The starting design, a 70-residue minibinder with three helices, sat against a largely helical patch on the alpha-type protein kinase domain of human TRPM6 (transient receptor potential cation channel subfamily M member 6).

Target sequence: NLDKSMSSWSQRGRAAMIQVLSREEMDGGLRKAMRVVSTWSEDDILKPGQVFIVKSFLPEVVRTWHKIFQESTVLHLCLREIQQQRAAQKLIYTFNQVKPQTIPYTPRFLEVFLIYCHSANQWLTIEKYMTGEFRKYNNNNGDEITPTNTLEELMLAFSHWTYEYTRGELLVLDLQGVGENLTDPSVIKPEVKQSRGMVFGPANLGEDAIRNFIAKHHCNSCCRKLKLPDL

Starting design: MEEDDKDSELLLIESADLLGKIKKLPKEEFKKAHSRFTKRLKEVAKKHGPDRFEEIKKIFDEFVEEIRNR

A model of the two together, with the target as the first chain:
Amino acid sequence: NLDKSMSSWSQRGRAAMIQVLSREEMDGGLRKAMRVVSTWSEDDILKPGQVFIVKSFLPEVVRTWHKIFQESTVLHLCLREIQQQRAAQKLIYTFNQVKPQTIPYTPRFLEVFLIYCHSANQWLTIEKYMTGEFRKYNNNNGDEITPTNTLEELMLAFSHWTYEYTRGELLVLDLQGVGENLTDPSVIKPEVKQSRGMVFGPANLGEDAIRNFIAKHHCNSCCRKLKLPDL
Amino acid sequence: MEEDDKDSELLLIESADLLGKIKKLPKEEFKKAHSRFTKRLKEVAKKHGPDRFEEIKKIFDEFVEEIRNR
Repeated sequence: NLDKSMSSWSQRGRAAMIQVLSREEMDGGLRKAMRVVSTWSEDDILKPGQVFIVKSFLPEVVRTWHKIFQESTVLHLCLREIQQQRAAQKLIYTFNQVKPQTIPYTPRFLEVFLIYCHSANQWLTIEKYMTGEFRKYNNNNGDEITPTNTLEELMLAFSHWTYEYTRGELLVLDLQGVGENLTDPSVIKPEVKQSRGMVFGPANLGEDAIRNFIAKHHCNSCCRKLKLPDL
Repeated sequence: MEEDDKDSELLLIESADLLGKIKKLPKEEFKKAHSRFTKRLKEVAKKHGPDRFEEIKKIFDEFVEEIRNR
């Protein structure tokens, strides 16, 4: 269970020292992404010299949420992001086991970890920094690239596959990353069965995303190799 | 009590998703998402008294406009 794993790590938290290299806004100005380098960590959980991305909500956003909600809001949102990316990783792991052996790619989602910054008194997430050309294959408004190679076809087919494999209970969109390494997905659920213990986002917003995907997705050669039905 | 905690957690997540879409969604799609959130907020806030909904809605909508104007 993702929640139990994260709780265990948080309760025993290992120390790390990181240095911020650069900052940029993300999510329409709600968060900032910081490129950081590890200088030291307990048990080398963050290898020295390795570069990571740390994501943090802006203080004014946190203050507004605290006016509305009485509890630690940032921790819940960080855990939701981690759970979402882990759910996507579980799906792509299964996908890699069932896809045709003739496809030479094994895409994966980066691991995302919870981290606490004592000087800022704030929860954040941390993941590996990826060097290379960042690509986005689709978004959560139903738009997708027109694929020009096998990897692009595979990425788009993965989204379609998640919808069929879960019998419409999940759809993974916002496929993006560098090469075979993906990050920041959206795992979309319909309104039904929000009480199943994992909460990725509101079902009402998810129905629009699913409808748009069904309307705009173009099946490709990889979809046909996977024997996915037309949408 | 646990129902209240779960409802509040869902509202928190919904609020984060909605705020992140202010500059990403077409205006009509954002209006729909905002209306759904407001309806959900009203349902949850009723459990905490007659003025709680209006108080929260004011705070949230002012923040939506602040982000929109950045």

On the binder's first helix, Leu11, Leu12, Ala16 and Leu19 covered a hydrophobic surface around the target's Trp65, Phe69 and Leu77. The third helix lay along the target from Glu60 to Ile68, while the second contributed a salt bridge from Arg36 to the target's Asp208. All structures and outcomes here were computed, and none was measured in an experiment. Each design was built on, and compared with, the best so far, called the template.

The first design put alanine in place of Leu18, a first-helix residue with no consistent target contact. Predicted binding was far weaker, and the binder had no reliable placement. Contacts do not explain this, though the leucine may support the binder's own fold.

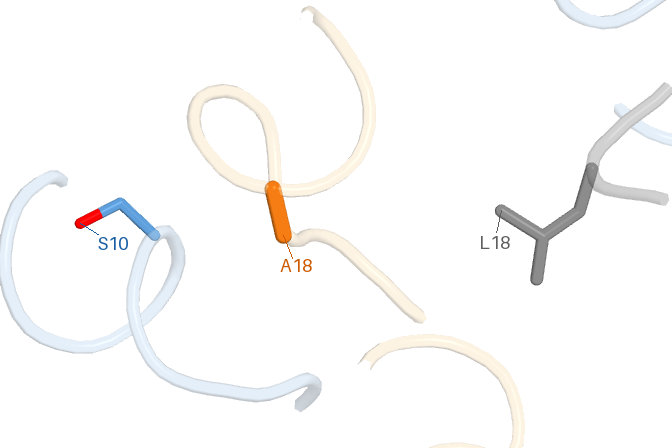
Alanine in place of Leu18, with the old binder overlaid on the new pose, the old side chain gray, the new one orange and the target's Ser10 blue. Only one of the repeated predictions is pictured each time, with dashes for its possible hydrogen bonds; only those that persist from model to model count as bonds in the text.

Next came tyrosine in place of Ile56, which touched the target's Ile68, and valine in place of Phe63, which lay against its Glu60, Val61 and Thr64. Predicted affinity rose, and this became the template. Both positions kept their partners, and the binder's Ile59 now also reached the target's Thr64. The third helix may have settled more snugly, but neither substitution can be credited alone.

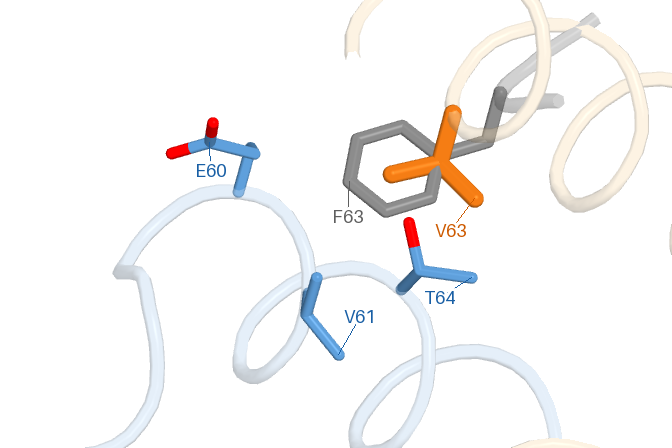
Valine in place of Phe63, beside the target's Glu60, Val61 and Thr64.

Tyrosine in place of Ile13 was paired with tryptophan in place of Leu19. The old residues touched the target's Arg80 and its Leu30 and Trp65, respectively. By the model, this design was much less likely to bind. Both rings reached additional target residues, but the binder's Ala16, Ile59 and Val63 lost contacts, suggesting that the bulk disturbed the surrounding fit.

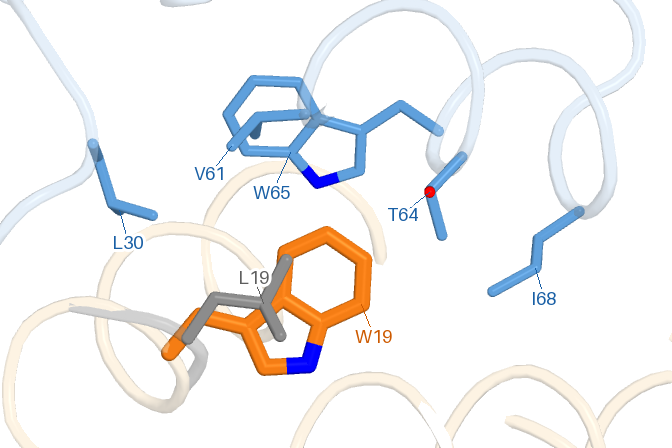
Tryptophan in place of Leu19, with the target's Leu30, Val61, Thr64, Trp65 and Ile68.

Another design had phenylalanine in place of Leu11, which rested on the target's Phe69. Predicted affinity fell sharply. The ring still met Phe69, but the binder's Ile59 lost the target's Ile68, and new salt bridges from the binder's N-terminal end to the target's Arg196 did not compensate. The larger side chain may have shifted the binder.

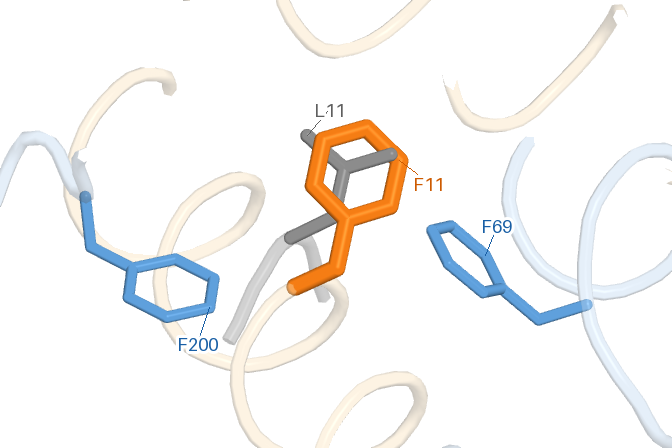
Phenylalanine in place of Leu11, with the target's Phe69 and Phe200.

Histidine in place of Ile59 came with leucine in place of Arg70. The isoleucine had lain across the target's Thr64, Lys67 and Ile68, and the arginine against its Leu58. Predicted binding was much weaker, with no dependable pose. A polar ring may suit that surface poorly, although losing the arginine could also matter.

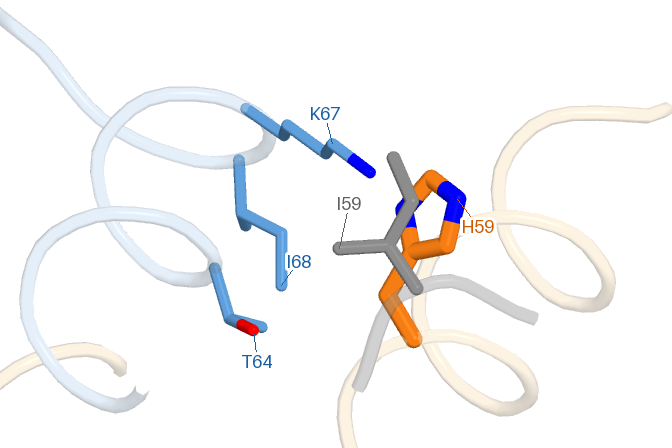
Histidine in place of Ile59, with the target's Thr64, Lys67 and Ile68.

Glutamine in place of Tyr56 changed another neighbor of the target's Ile68. A large decrease in predicted affinity followed, and the binder's position became uncertain. Since isoleucine and tyrosine had both served here, Ile68 probably needs more nonpolar surface than glutamine offers.

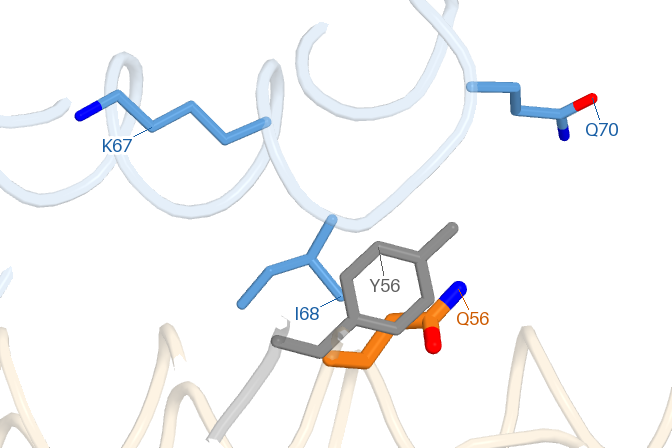
Glutamine in place of Tyr56, with the target's Lys67, Ile68 and Gln70.

The next design combined alanine in place of Ser15, which hydrogen-bonded to the target's Trp65, with valine in place of Ile59, the partner of its Thr64, Lys67 and Ile68. The model judged binding far less likely and could not place the binder with confidence. Removing a hydrogen-bonding hydroxyl, shortening a packing side chain, or both could be responsible.

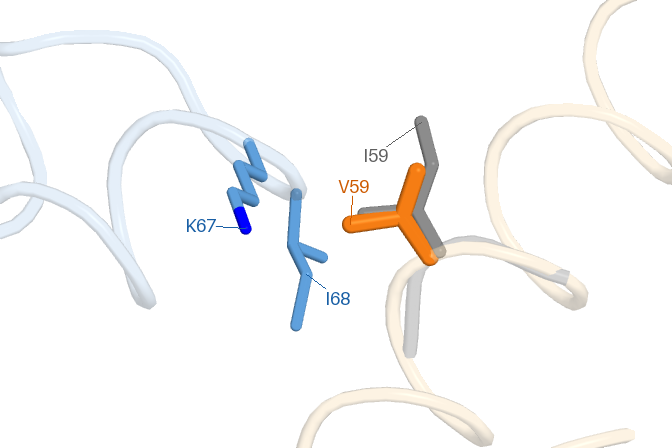
Valine in place of Ile59, with the target's Lys67 and Ile68 and the old binder overlaid on the new pose.

Histidine went in place of Ala16, whose methyl group touched the target's Trp65 and Leu77. Predicted binding was stronger, making this the new template. The ring kept those partners, reached the target's Leu30 and Phe57, and hydrogen-bonded to its Arg80. Farther along, the binder's Lys21 and Lys24 gained hydrogen bonds to the target loop carrying Asn140 and Asn141. Histidine seems to have filled space that alanine left empty.

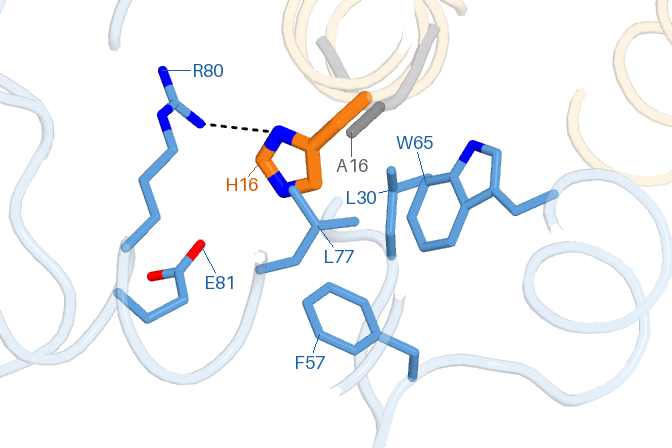
Histidine in place of Ala16, among the target's Leu30, Phe57, Trp65, Leu77, Arg80 and Glu81.

Tyrosine in place of Leu12 was tried with serine in place of Ile59. The leucine had nestled among the target's Trp65, Phe69, Thr73 and Leu77, while the isoleucine spanned its Thor64, Lys67 and Ile68. Predicted affinity fell steeply, and no trustworthy pose emerged. Both substitutions brought hydroxyl groups to largely nonpolar contacts and changed side-chain size, so either could have spoiled the packing.

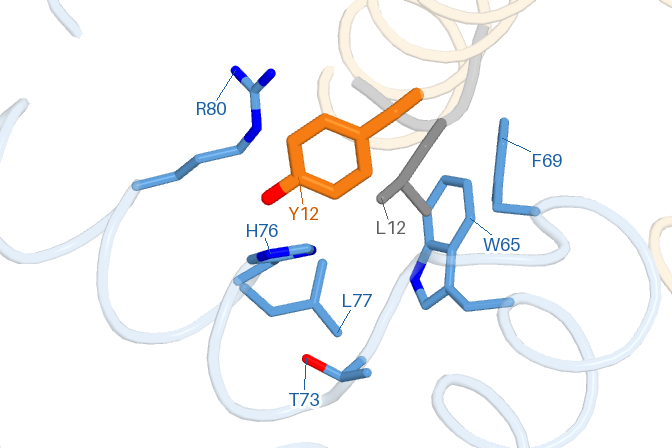
Tyrosine in place of Leu12, with target residues including Trp65, Phe69, Thr73 and Leu77.

Tryptophan in place of Leu12, in that same pocket, accompanied valine in place of Phe60, which only grazed the target's Thor64 and Ile68. This design was far less likely to bind, by the model, and its placement was unreliable. Tryptophan may be too large for the pocket, or the binder may need Phe60 for its own core.

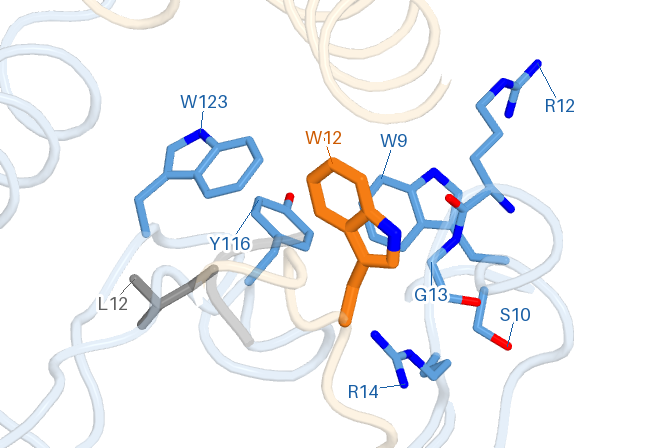
Tryptophan in place of Leu12, with the old binder overlaid on the new pose and target residues including Trp9, Arg14, Tyr116 and Trp123.

Valine in place of Ser15 and tyrosine in place of Asp17 altered two polar contacts, the serine's hydrogen bond to the target's Trp65 and the aspartate's salt bridge to its Arg80. Predicted affinity decreased greatly, leaving no convincing pose. Neither new side chain can reproduce the old interaction, which may explain the loss.

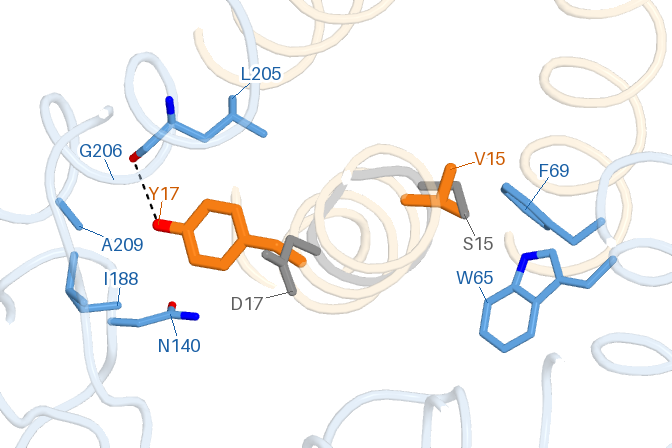
Valine in place of Ser15 and tyrosine in place of Asp17, with target residues including Trp65, Phe69, Asn140 and Leu205.

Then came phenylalanine in place of Leu41, which brushed the target's Ile68, and leucine in place of Val63, which met its Glu60, Val61 and Thr64. Predicted binding was weaker. Phe41 pressed against Ile68 and Leu63 kept the valine's partners, but the binder's Lys24 lost its hydrogen bonds to the target's Asn140 and Asn141. Extra bulk on one side may have loosened the other.

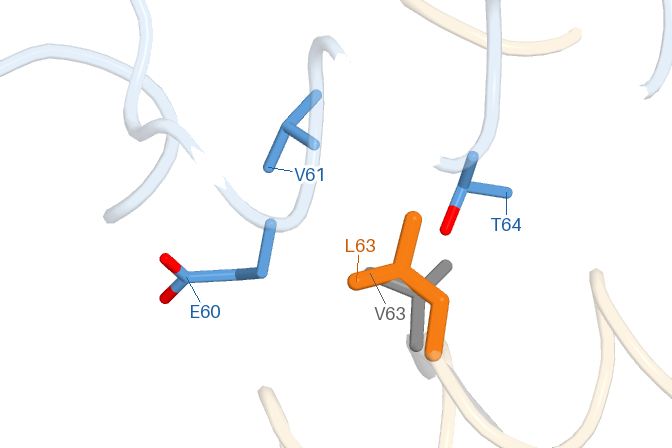
Leucine in place of Val63, beside the target's Glu60, Val61 and Thr64.

Leucine in place of Glu9, which touched and hydrogen-bonded to the target's His76, was combined with proline in place of Lys27, which had no lasting target contact. Predicted affinity increased, and both entered the template. Leu9 lay against His76, while Pro27 stayed off the interface. Leucine may cover the histidine ring better, or proline may steady the start of the second helix. The binder's His16 lost its hydrogen bond to the target's Arg80, suggesting that this bond was dispensable.

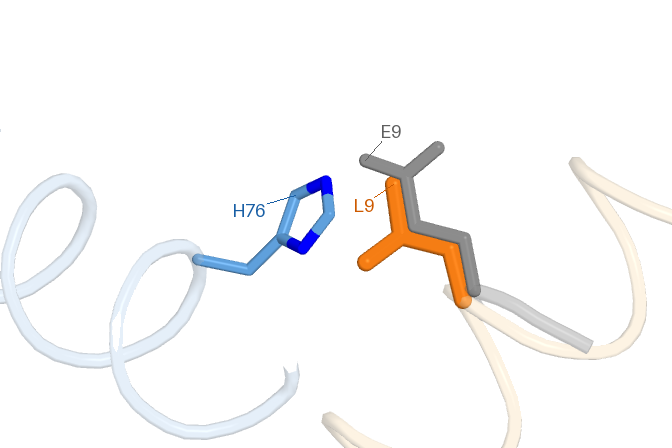
Leucine in place of Glu9, beside the target's His76.

Phenylalanine in place of Ile13, a neighbor of the target's Arg80, came with leucine in place of Ile67, which skimmed its Leu30 and Val61. Predicted affinity was essentially unchanged, so the template stayed. Phe13 added the target's His76, Leu77 and Val199, and Leu67 settled on its Val61, without evident benefit. Tolerance of this ring hints that Trp19 was the greater problem in the earlier pairing with Tyr13, although tyrosine's hydroxyl cannot be excluded.

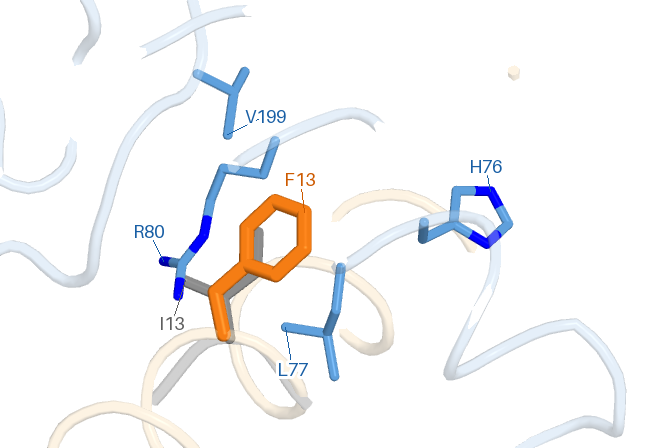
Phenylalanine in place of Ile13, with the target's His76, Leu77, Arg80 and Val199.

Alanine in place of Leu11, the partner of the target's Phe69, was joined by alanine in place of Leu18, now in faint contact with its Leu205. Predicted binding was far weaker, and the pose was uncertain. Trimming Leu18 alone had been as damaging in the starting design, so the share owed to Leu11 is unknown.

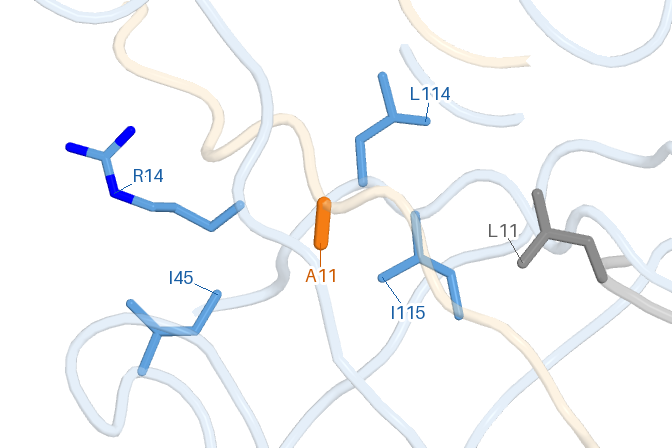
Alanine in place of Leu11, with the old binder overlaid on the new pose and the target's Arg14, Ile45, Leu114 and Ile115.

The best design overall carried Leu9, His16, Pro27, Tyr56 and Val63, and its predicted binding was far stronger than that of the starting design.

Final design: MEEDDKDSLLLLIESHDLLGKIKKLPPEEFKKAHSRFTKRLKEVAKKHGPDRFEEYKKIFDEVVEEIRNR

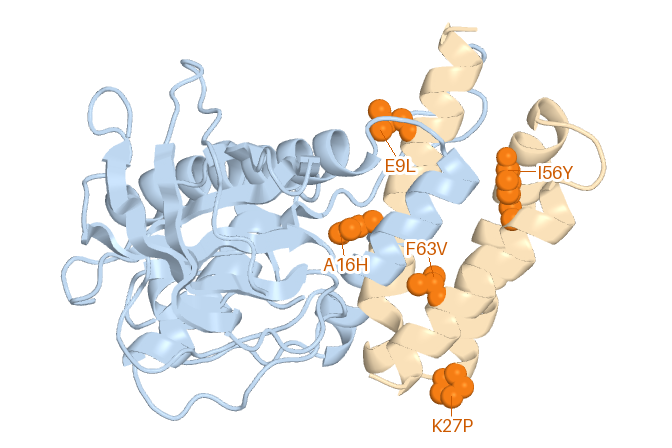
The final complex, with the target pale blue, the binder pale orange and side chains that differ from the start as orange spheres.

The predictions favor a first helix fitted closely to the target's Trp65, Phe69 and Leu77, with leucines at binder positions 11 and 12 and histidine at 16, the only substitution shown to help on its own. They also favor keeping Ser15 and Asp17 for their polar contacts, although these were changed only in pairs, and Leu18 despite its marginal contact. Leucine at 9, facing the target's His76, was favored together with proline at 27.

On the third helix, the predictions favor tyrosine at 56 and isoleucine at 59 around the target's Ile68, with a compact valine at 63. They argue against glutamine at 56, phenylalanine at 11 and alanine at 18. On the less certain evidence of paired substitutions, they also discourage large rings at 12 and 19, and smaller or more polar residues at 59.